Substitutions in a minibinder against a fibronectin type III domain-containing protein

The target was a fibronectin type III domain-containing protein from Streptosporangiales, possibly a single domain of it. Its site combined a largely hydrophobic patch of strands with the surrounding loops.

Target sequence: MTALAPRALKVTADQGALVELRWTLPADARRYPVVLQRSPVKKGEQAITALTQGTTSTRVAGLDPDAGYCFLVGVPLRISESTTVAWSKPTCIRGAVARSAQ

Starting minibinder, 92 residues: NEDDEAERALIAAFISVASLPDKEKRRQLKEVLKEIADSKGFPRFLREMARDLASALEALEKADSKEEKKEAKKQFEKQLSQMLAMLRFFDQ

Computed backbone of the complex, before any changes:
Amino acid sequence: MTALAPRALKVTADQGALVELRWTLPADARRYPVVLQRSPVKKGEQAITALTQGTTSTRVAGLDPDAGYCFLVGVPLRISESTTVAWSKPTCIRGAVARSAQ
Amino acid sequence: NEDDEAERALIAAFISVASLPDKEKRRQLKEVLKEIADSKGFPRFLREMARDLASALEALEKADSKEEKKEAKKQFEKQLSQMLAMLRFFDQ
Repeated sequence: MTALAPRALKVTADQGALVELRWTLPADARRYPVVLQRSPVKKGEQAITALTQGTTSTRVAGLDPDAGYCFLVGVPLRISESTTVAWSKPTCIRGAVARSAQ
Repeated sequence: NEDDEAERALIAAFISVASLPDKEKRRQLKEVLKEIADSKGFPRFLREMARDLASALEALEKADSKEEKKEAKKQFEKQLSQMLAMLRFFDQ
């Protein structure tokens, strides 16, 4: 079901502490919830953010303007099995490198 | 099937606890979140959401100033809403 993964994930605005992301969803993926994974995170910050069904953009706030980050967007297909998310390719800002992509 | 019964019971417990008054909700939610985070029957993203929410609850409990409590409560409620919406979608 990797055919359901979000596509063309990109950063459409970077204001340092605030970043806007956009992506496309395959038609069959639109009925599922969307999750955002960001790294790195500090204690107390969300590693996983749940977005509403069919979402194709989001704003990420509270970032360190001088730090690099990587983002993944995924479509969870089930919650009863250990490997059930169709993940996008990662996109990164400010020189970060995705070392352990899914 | 029978392997799903424990996970479905935890989902139902989480949804039930989310509707309790704040003080009682926080105590019971810690227990449910730990069980979700430790359960290999849940996908990794959901276990991470449970850990994030448990950390937000811990931050709320440890907040000392009025401003820290206000911010911690905002983050806790946001994450609780996100996890509740996720679980309700799949509980259907």

The binder faced this site mainly with helices 3 and 4. All structures and effects on binding described here were computed, and none was measured. Each design was built on the current lead and compared with it, beginning with the starting sequence.

The first design was Gln82Leu, in helix 4. The glutamine lay against target Ala50 and hydrogen-bonded to its backbone and to target Gln46. The calculation strongly disfavored the substitution and gave no reliable binding mode. Leucine's side chain cannot form either bond, which probably explained the loss.

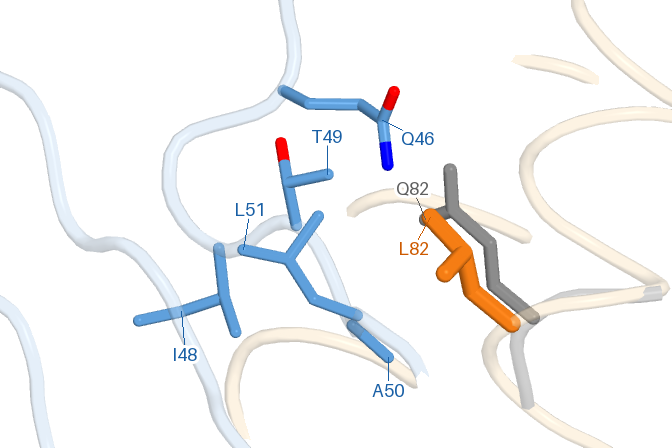
Gln82Leu overlaid on the earlier pose near target Gln46 and Ala50, with the old side chain gray, the new one orange and target residues blue. Each close-up shows one of several predicted models, with close polar atoms joined by dashes; the discussion ignores those that don't recur across predictions.

Next came Phe45Tyr, Gln82Met and Met86Gln. Phe45, in helix 3, sat among target Val35, Pro76, Ile79 and Val85, Gln82 bridged target Gln46 and Ala50, and Met86, in helix 4, covered target Pro33 and Pro76. The combination was predicted to be highly deleterious, and the binder could not be placed with confidence. Adding polar groups to a hydrophobic patch and removing Gln82's hydrogen bonds could both have contributed.

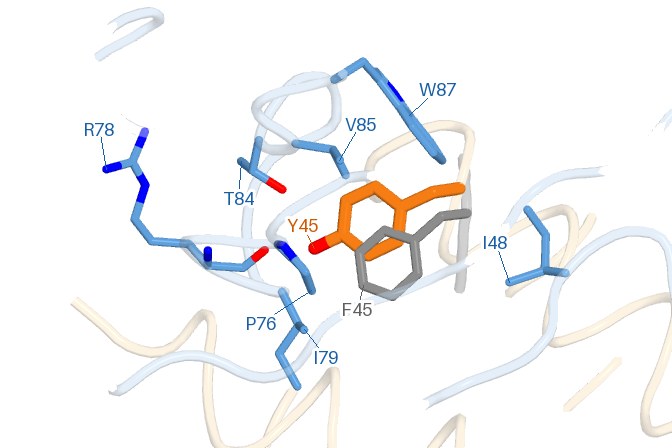
Phe45Tyr overlaid on the earlier pose, with target Pro76, Ile79 and Val85.

Another design combined Phe45Ile, in that same patch, with Lys78His and Phe90Tyr in helix 4. Lys78 only grazed target Gln46, whereas Phe90 lay across target Pro33 and the stretch from Pro76 to Ile79. It was strongly disfavored, leaving no dependable model of the complex. The two phenylalanines were the likelier causes, given their extensive contacts.

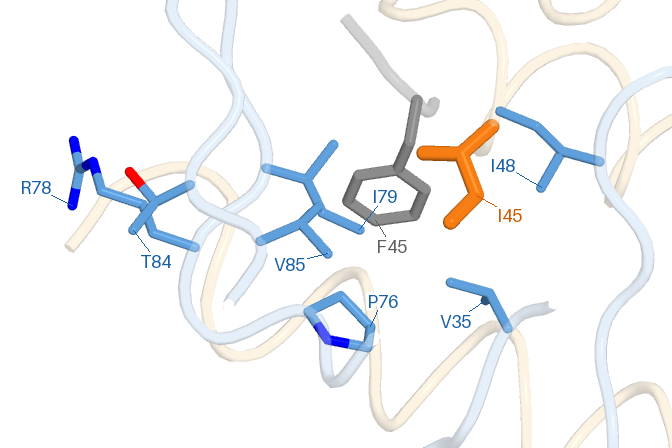
Phe45Ile with target Val35, Pro76, Ile79 and Val85.

Phe89Leu changed a helix 4 ring that rested on target Tyr32 and Pro33. The predicted effect was severely deleterious, and the binder's position became uncertain. Aromatic rings stack well against tyrosine and proline, and leucine presumably could not reproduce that fit.

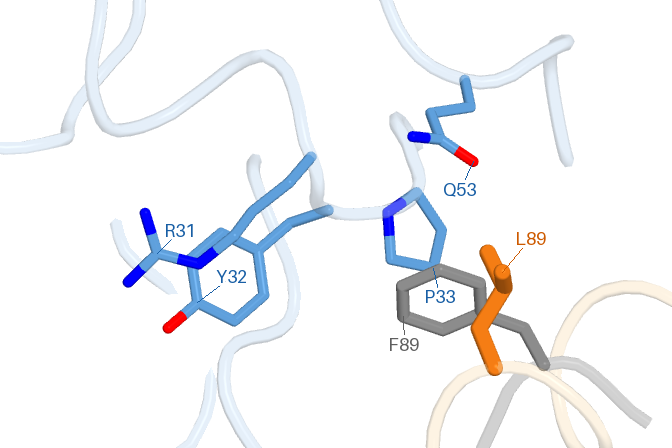
Phe89Leu beside target Tyr32 and Pro33.

Pro43Ala altered the loop before helix 3, where the proline touched target Ile79. The calculation strongly favored it, and it became the current lead. Ala43 kept the contact and added a backbone-to-backbone hydrogen bond with target Ile79. Proline lacks an amide hydrogen, so supplying one probably let the binder's loop pair with the target's.

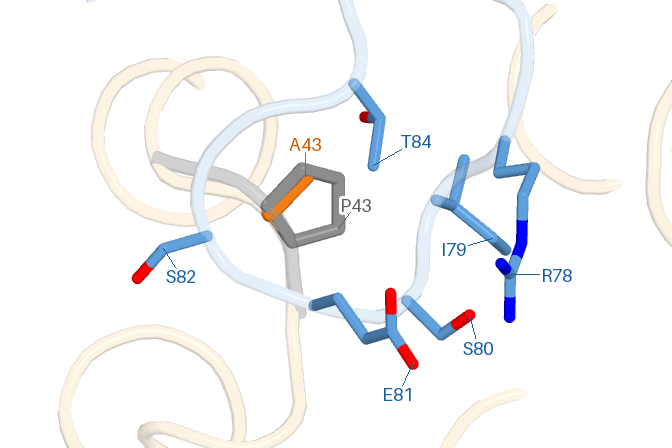
Pro43Ala beside the target loop from Arg78 to Ser82.

On that background, Phe45Leu replaced the ring lying among target Val35, Pro76, Ile79 and Val85. It was strongly disfavored, and no trustworthy pose emerged. Hydrophobicity alone apparently was not enough without phenylalanine's size and flat shape.

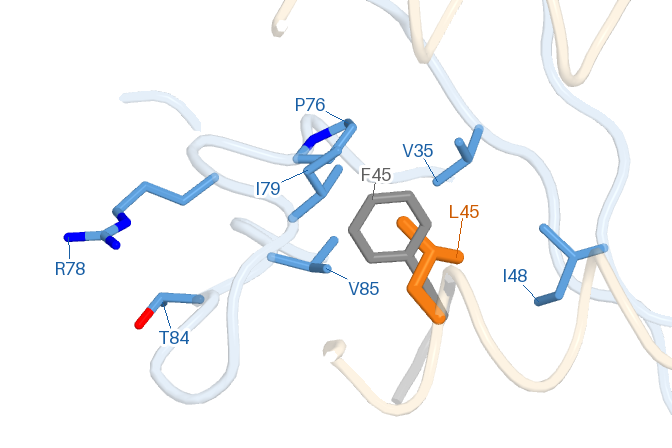
Phe45Leu with target Val35, Pro76, Ile79 and Val85.

Phe45Gln put an amide into the same hydrophobic surroundings. It was predicted to be highly deleterious, again without a well-defined complex. Glutamine probably lost the ring's packing while burying a polar group that prefers water.

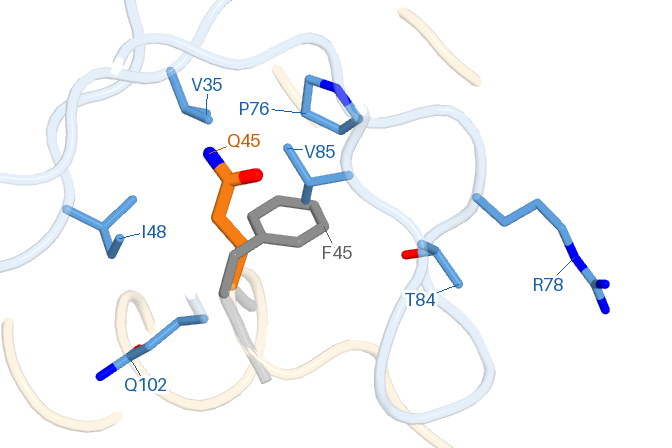
Phe45Gln overlaid on the earlier pose, with target Val35, Pro76 and Val85.

Gln79Ser shortened a helix 4 side chain that leaned on target Gln46. The calculation disfavored it. Serine scarcely reached that residue, and binder Gln82 lost its hydrogen bond to it too, suggesting that Gln79 helped hold the target's glutamine in place.

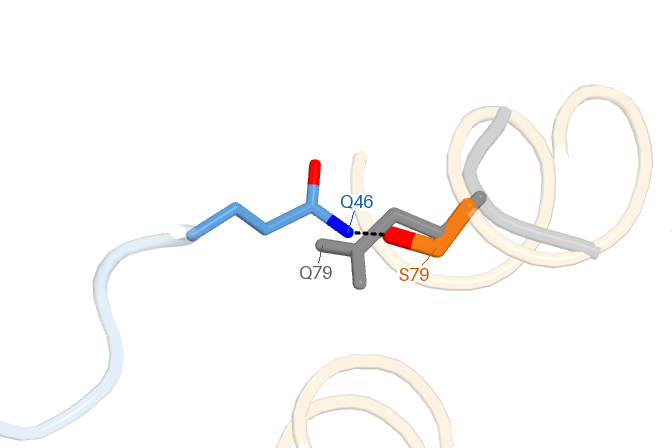
Gln79Ser and target Gln46.

Ala59Val enlarged a helix 3 residue that had no persistent contact with the target. It was predicted to be beneficial and joined Pro43Ala in the current lead. Val59 met target Lys43, while binder Glu58 gained both packing and a salt bridge with that lysine. The extra bulk may have steadied the flexible lysine beside its acidic partner.

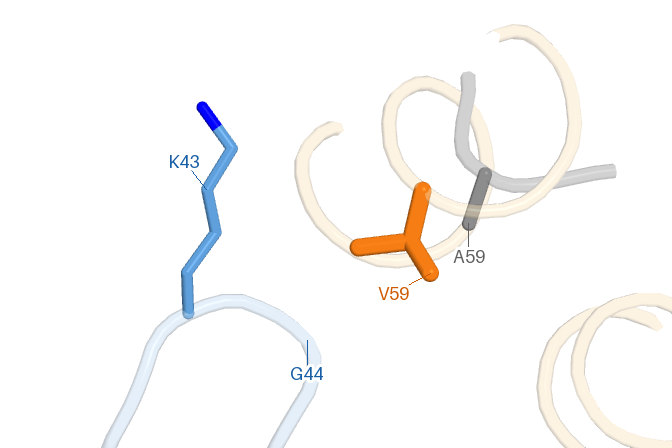
Ala59Val near target Lys43 and Gly44.

Phe89Ser exchanged the ring on target Tyr32 and Pro33 for a small polar group. The calculation strongly disfavored it. Ser89 only brushed target Pro33, and, as with leucine, the missing aromatic surface was the likely cause.

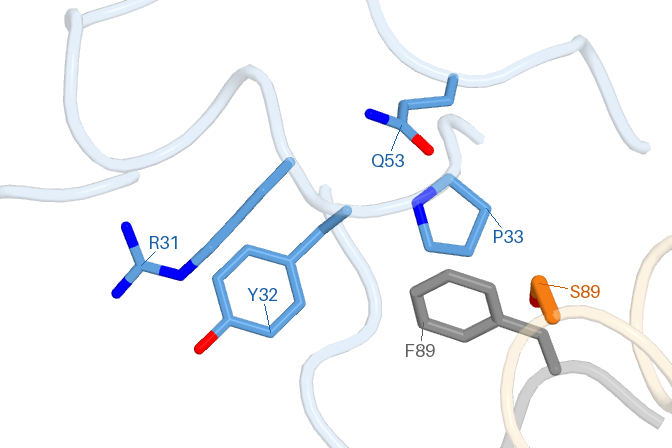
Phe89Ser with target Tyr32 and Pro33.

Ile11Phe, Leu46Ile and Gln79Thr were tried together. In the current lead, Ile11 of helix 1 lightly touched target Ile79, Leu46 of helix 3 pressed against it, and Gln79 met target Gln46. The set was predicted to be highly deleterious. The binder shifted, and none of the new side chains held a lasting contact. Binder Phe45 also lost target Ile79, and binder Asp52 lost its packing on target Ala47 and its bond to the target Ile48 backbone. The altered shapes may have unseated the helices, though no single substitution could be blamed.

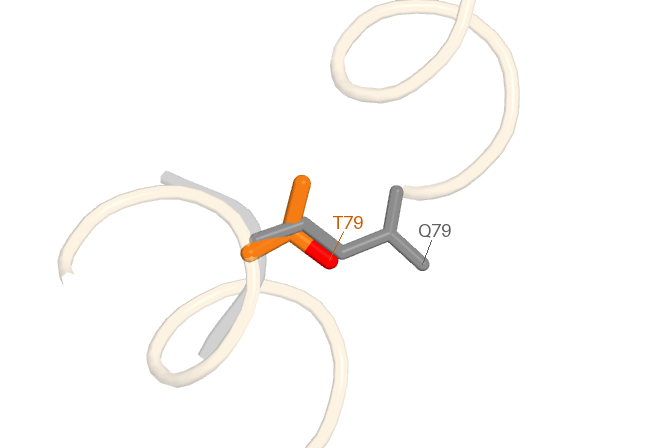
Gln79Thr with the old binder overlaid on the new pose and no target residue near enough to draw.

The next design carried Arg44Glu, Asp52Leu and Phe90His. In helix 3, Arg44 touched target Ser82 and shared a backbone hydrogen bond with it, while Asp52 bonded to the backbone of target Ala47 and Ile48. Phe90 covered target Pro33 and Pro76 through Ile79. The design was strongly disfavored and could not be positioned reliably. Leucine cannot accept aspartate's hydrogen bonds and histidine is more polar than phenylalanine, so either might have been responsible.

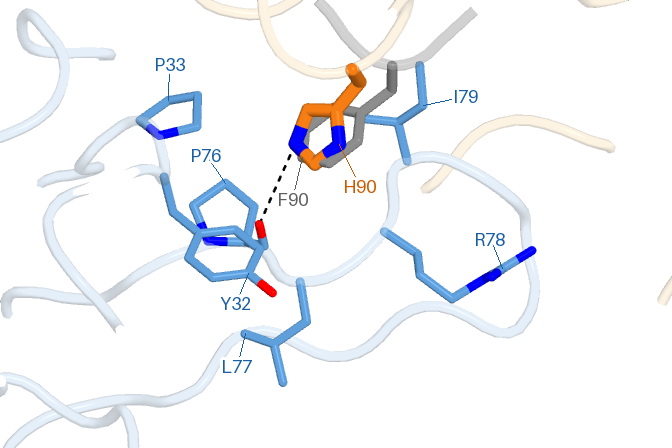
Phe90His with target Pro33 and Pro76 through Ile79.

Arg44Thr, Gln82Phe and Phe90Ile changed, respectively, the contact with target Ser82, the bonds to target Gln46 and Ala50, and the ring over target Pro33 and Pro76. The prediction was severely deleterious, with no convincing arrangement of the two chains. Lost hydrogen bonds and lost aromatic packing were both plausible reasons.

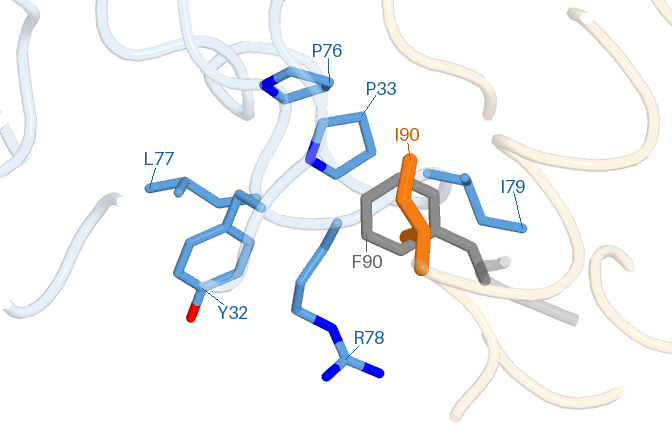
Phe90Ile near target Pro33, Pro76 and Ile79.

Glu48Trp came with Lys78Ser and Phe89Ile. Glu48, in helix 3, lay against target Ala47 and Ile48, Lys78 skimmed target Gln46, and Phe89 rested on target Tyr32 and Pro33. The calculation strongly disfavored the set. Trp48 additionally reached target Gln37, Ile89 traded target Tyr32 for Gln53, Ser78 made no lasting contact, and binder Leu87 met target Ile79. Meanwhile binder Asp52, Glu58 and Met86 lost packing on target Ala47, Lys43 and Pro76, respectively. The new contacts apparently did not make up for those lost.

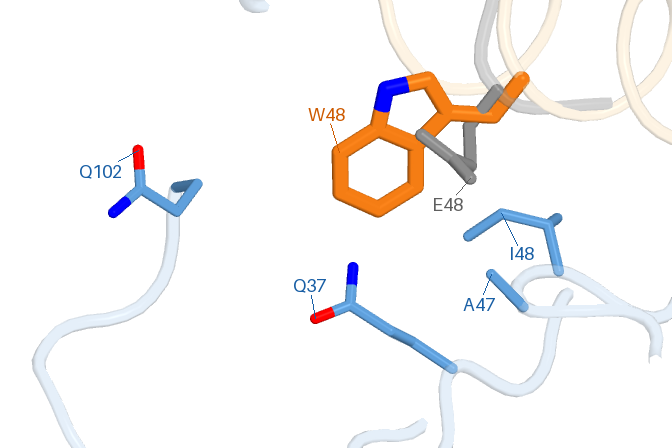
Glu48Trp with target Gln37, Ala47 and Ile48.

Glu31Asp, Arg44Asp and Glu48Gln followed. Glu31, in helix 2, had no stable target contact, Arg44 paired with target Ser82, and Glu48 touched target Ala47 and Ile48. This design was favored by the calculation, and all three substitutions entered the current lead. Asp31 stayed off the interface, and Asp44 and Gln48 kept the earlier packing, but the backbone bonds from binder positions 44 and 41 to target Ser82 and Glu81 disappeared. The contacts did not explain the gain.

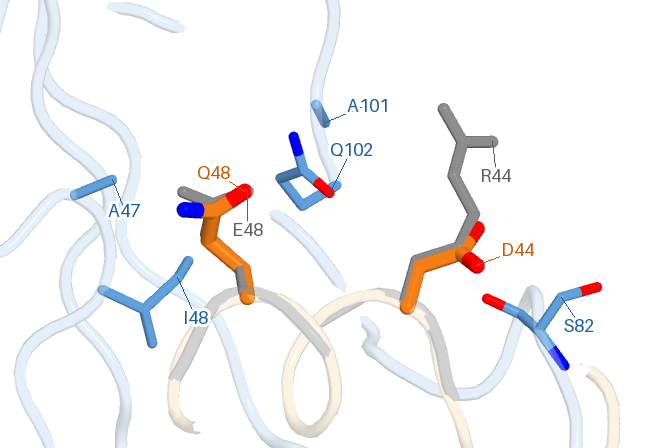
Glu48Gln and Arg44Asp with target Ala47, Ile48 and Ser82.

Phe42Leu, Gln82Asp and Phe89Ser were then combined. Phe42, in the binder's loop, skirted target Ile79 through Ser82, Gln82 bonded to target Gln46 and Ala50, and Phe89 covered target Tyr32 and Pro33. The result was predicted to be deleterious. Leu42 remained marginal, Asp82 touched target Ala50 without either hydrogen bond, and Ser89 hardly reached target Pro33. Binder Phe45 and Glu58 also lost packing on target Val35 and Lys43. These losses plausibly accounted for the decline, but not for its being milder than that of Phe89Ser alone on the previous lead.

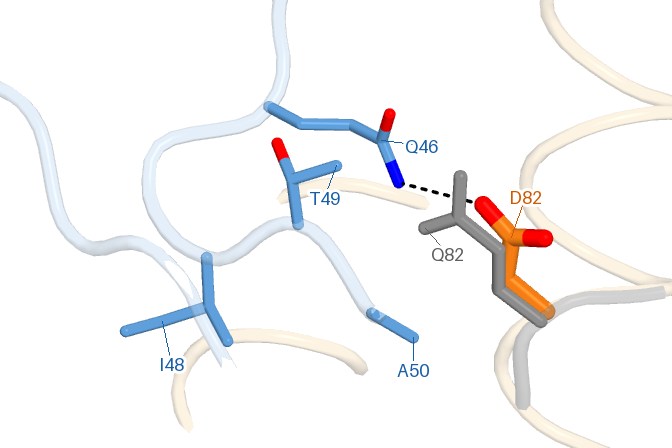
Gln82Asp near target Gln46 and Ala50.

Gln79Ala placed a methyl group where glutamine had leaned on target Gln46. The calculation strongly disfavored it. Ala79 still touched that residue, but binder Asp44 lost target Ser82 and binder Phe45 lost target Val35. As with serine, the effects extended to other residues, so the longer glutamine may have helped seat the binder.

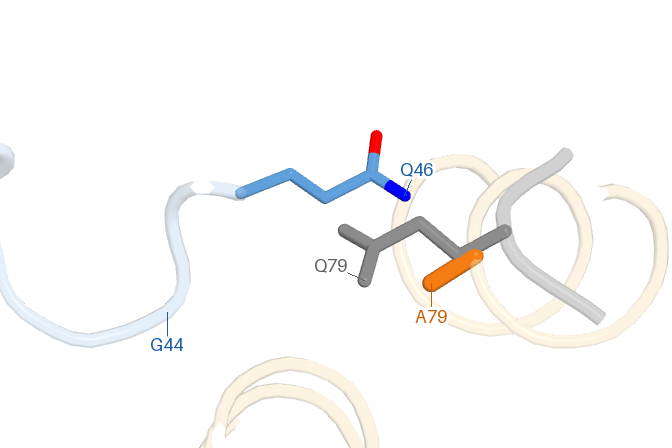
Gln79Ala with target Gly44 and Gln46.

The best design overall carried Glu31Asp, Pro43Ala, Arg44Asp, Glu48Gln and Ala59Val. The calculation strongly favored it over the start and modelled its interface with confidence.

Final sequence: NEDDEAERALIAAFISVASLPDKEKRRQLKDVLKEIADSKGFADFLRQMARDLASALEVLEKADSKEEKKEAKKQFEKQLSQMLAMLRFFDQ

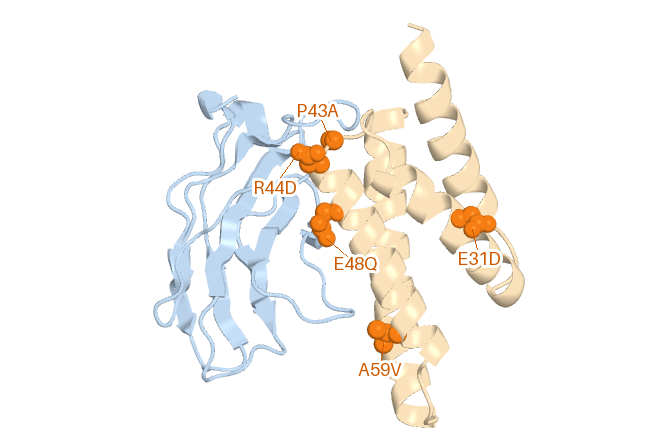
The final complex, with the target pale blue, the binder pale orange and side chains that differ from the start as orange spheres.

Against this target, the predictions favored a hydrophobic center built on binder Phe45, Phe89 and Phe90, supported by Leu46, Met49 and Met86. Single substitutions argued for phenylalanine at 45 and 89, whereas Phe90 was only changed in combinations. Beside that center, they favored polar partners for target Gln46 through Ala50: binder Asp52 bonding to the backbone, Gln82 bonding to both side chain and backbone, and a full-length Gln79.

At the edges, the predictions favored alanine at binder position 43, with its backbone free to pair with target Ile79, and valine at 59 next to Glu58. The Glu58 salt bridge to target Lys43 persisted in the final model, although Val59 was no longer among the contacts. Binder positions 44 and 48 accepted aspartate and glutamine, at least together with Asp31. The things to avoid, by these calculations, were proline at 43, aliphatic or polar replacements for the central rings, shorter side chains at 79, and substitutions that gave up the hydrogen bonds at 52 or 82.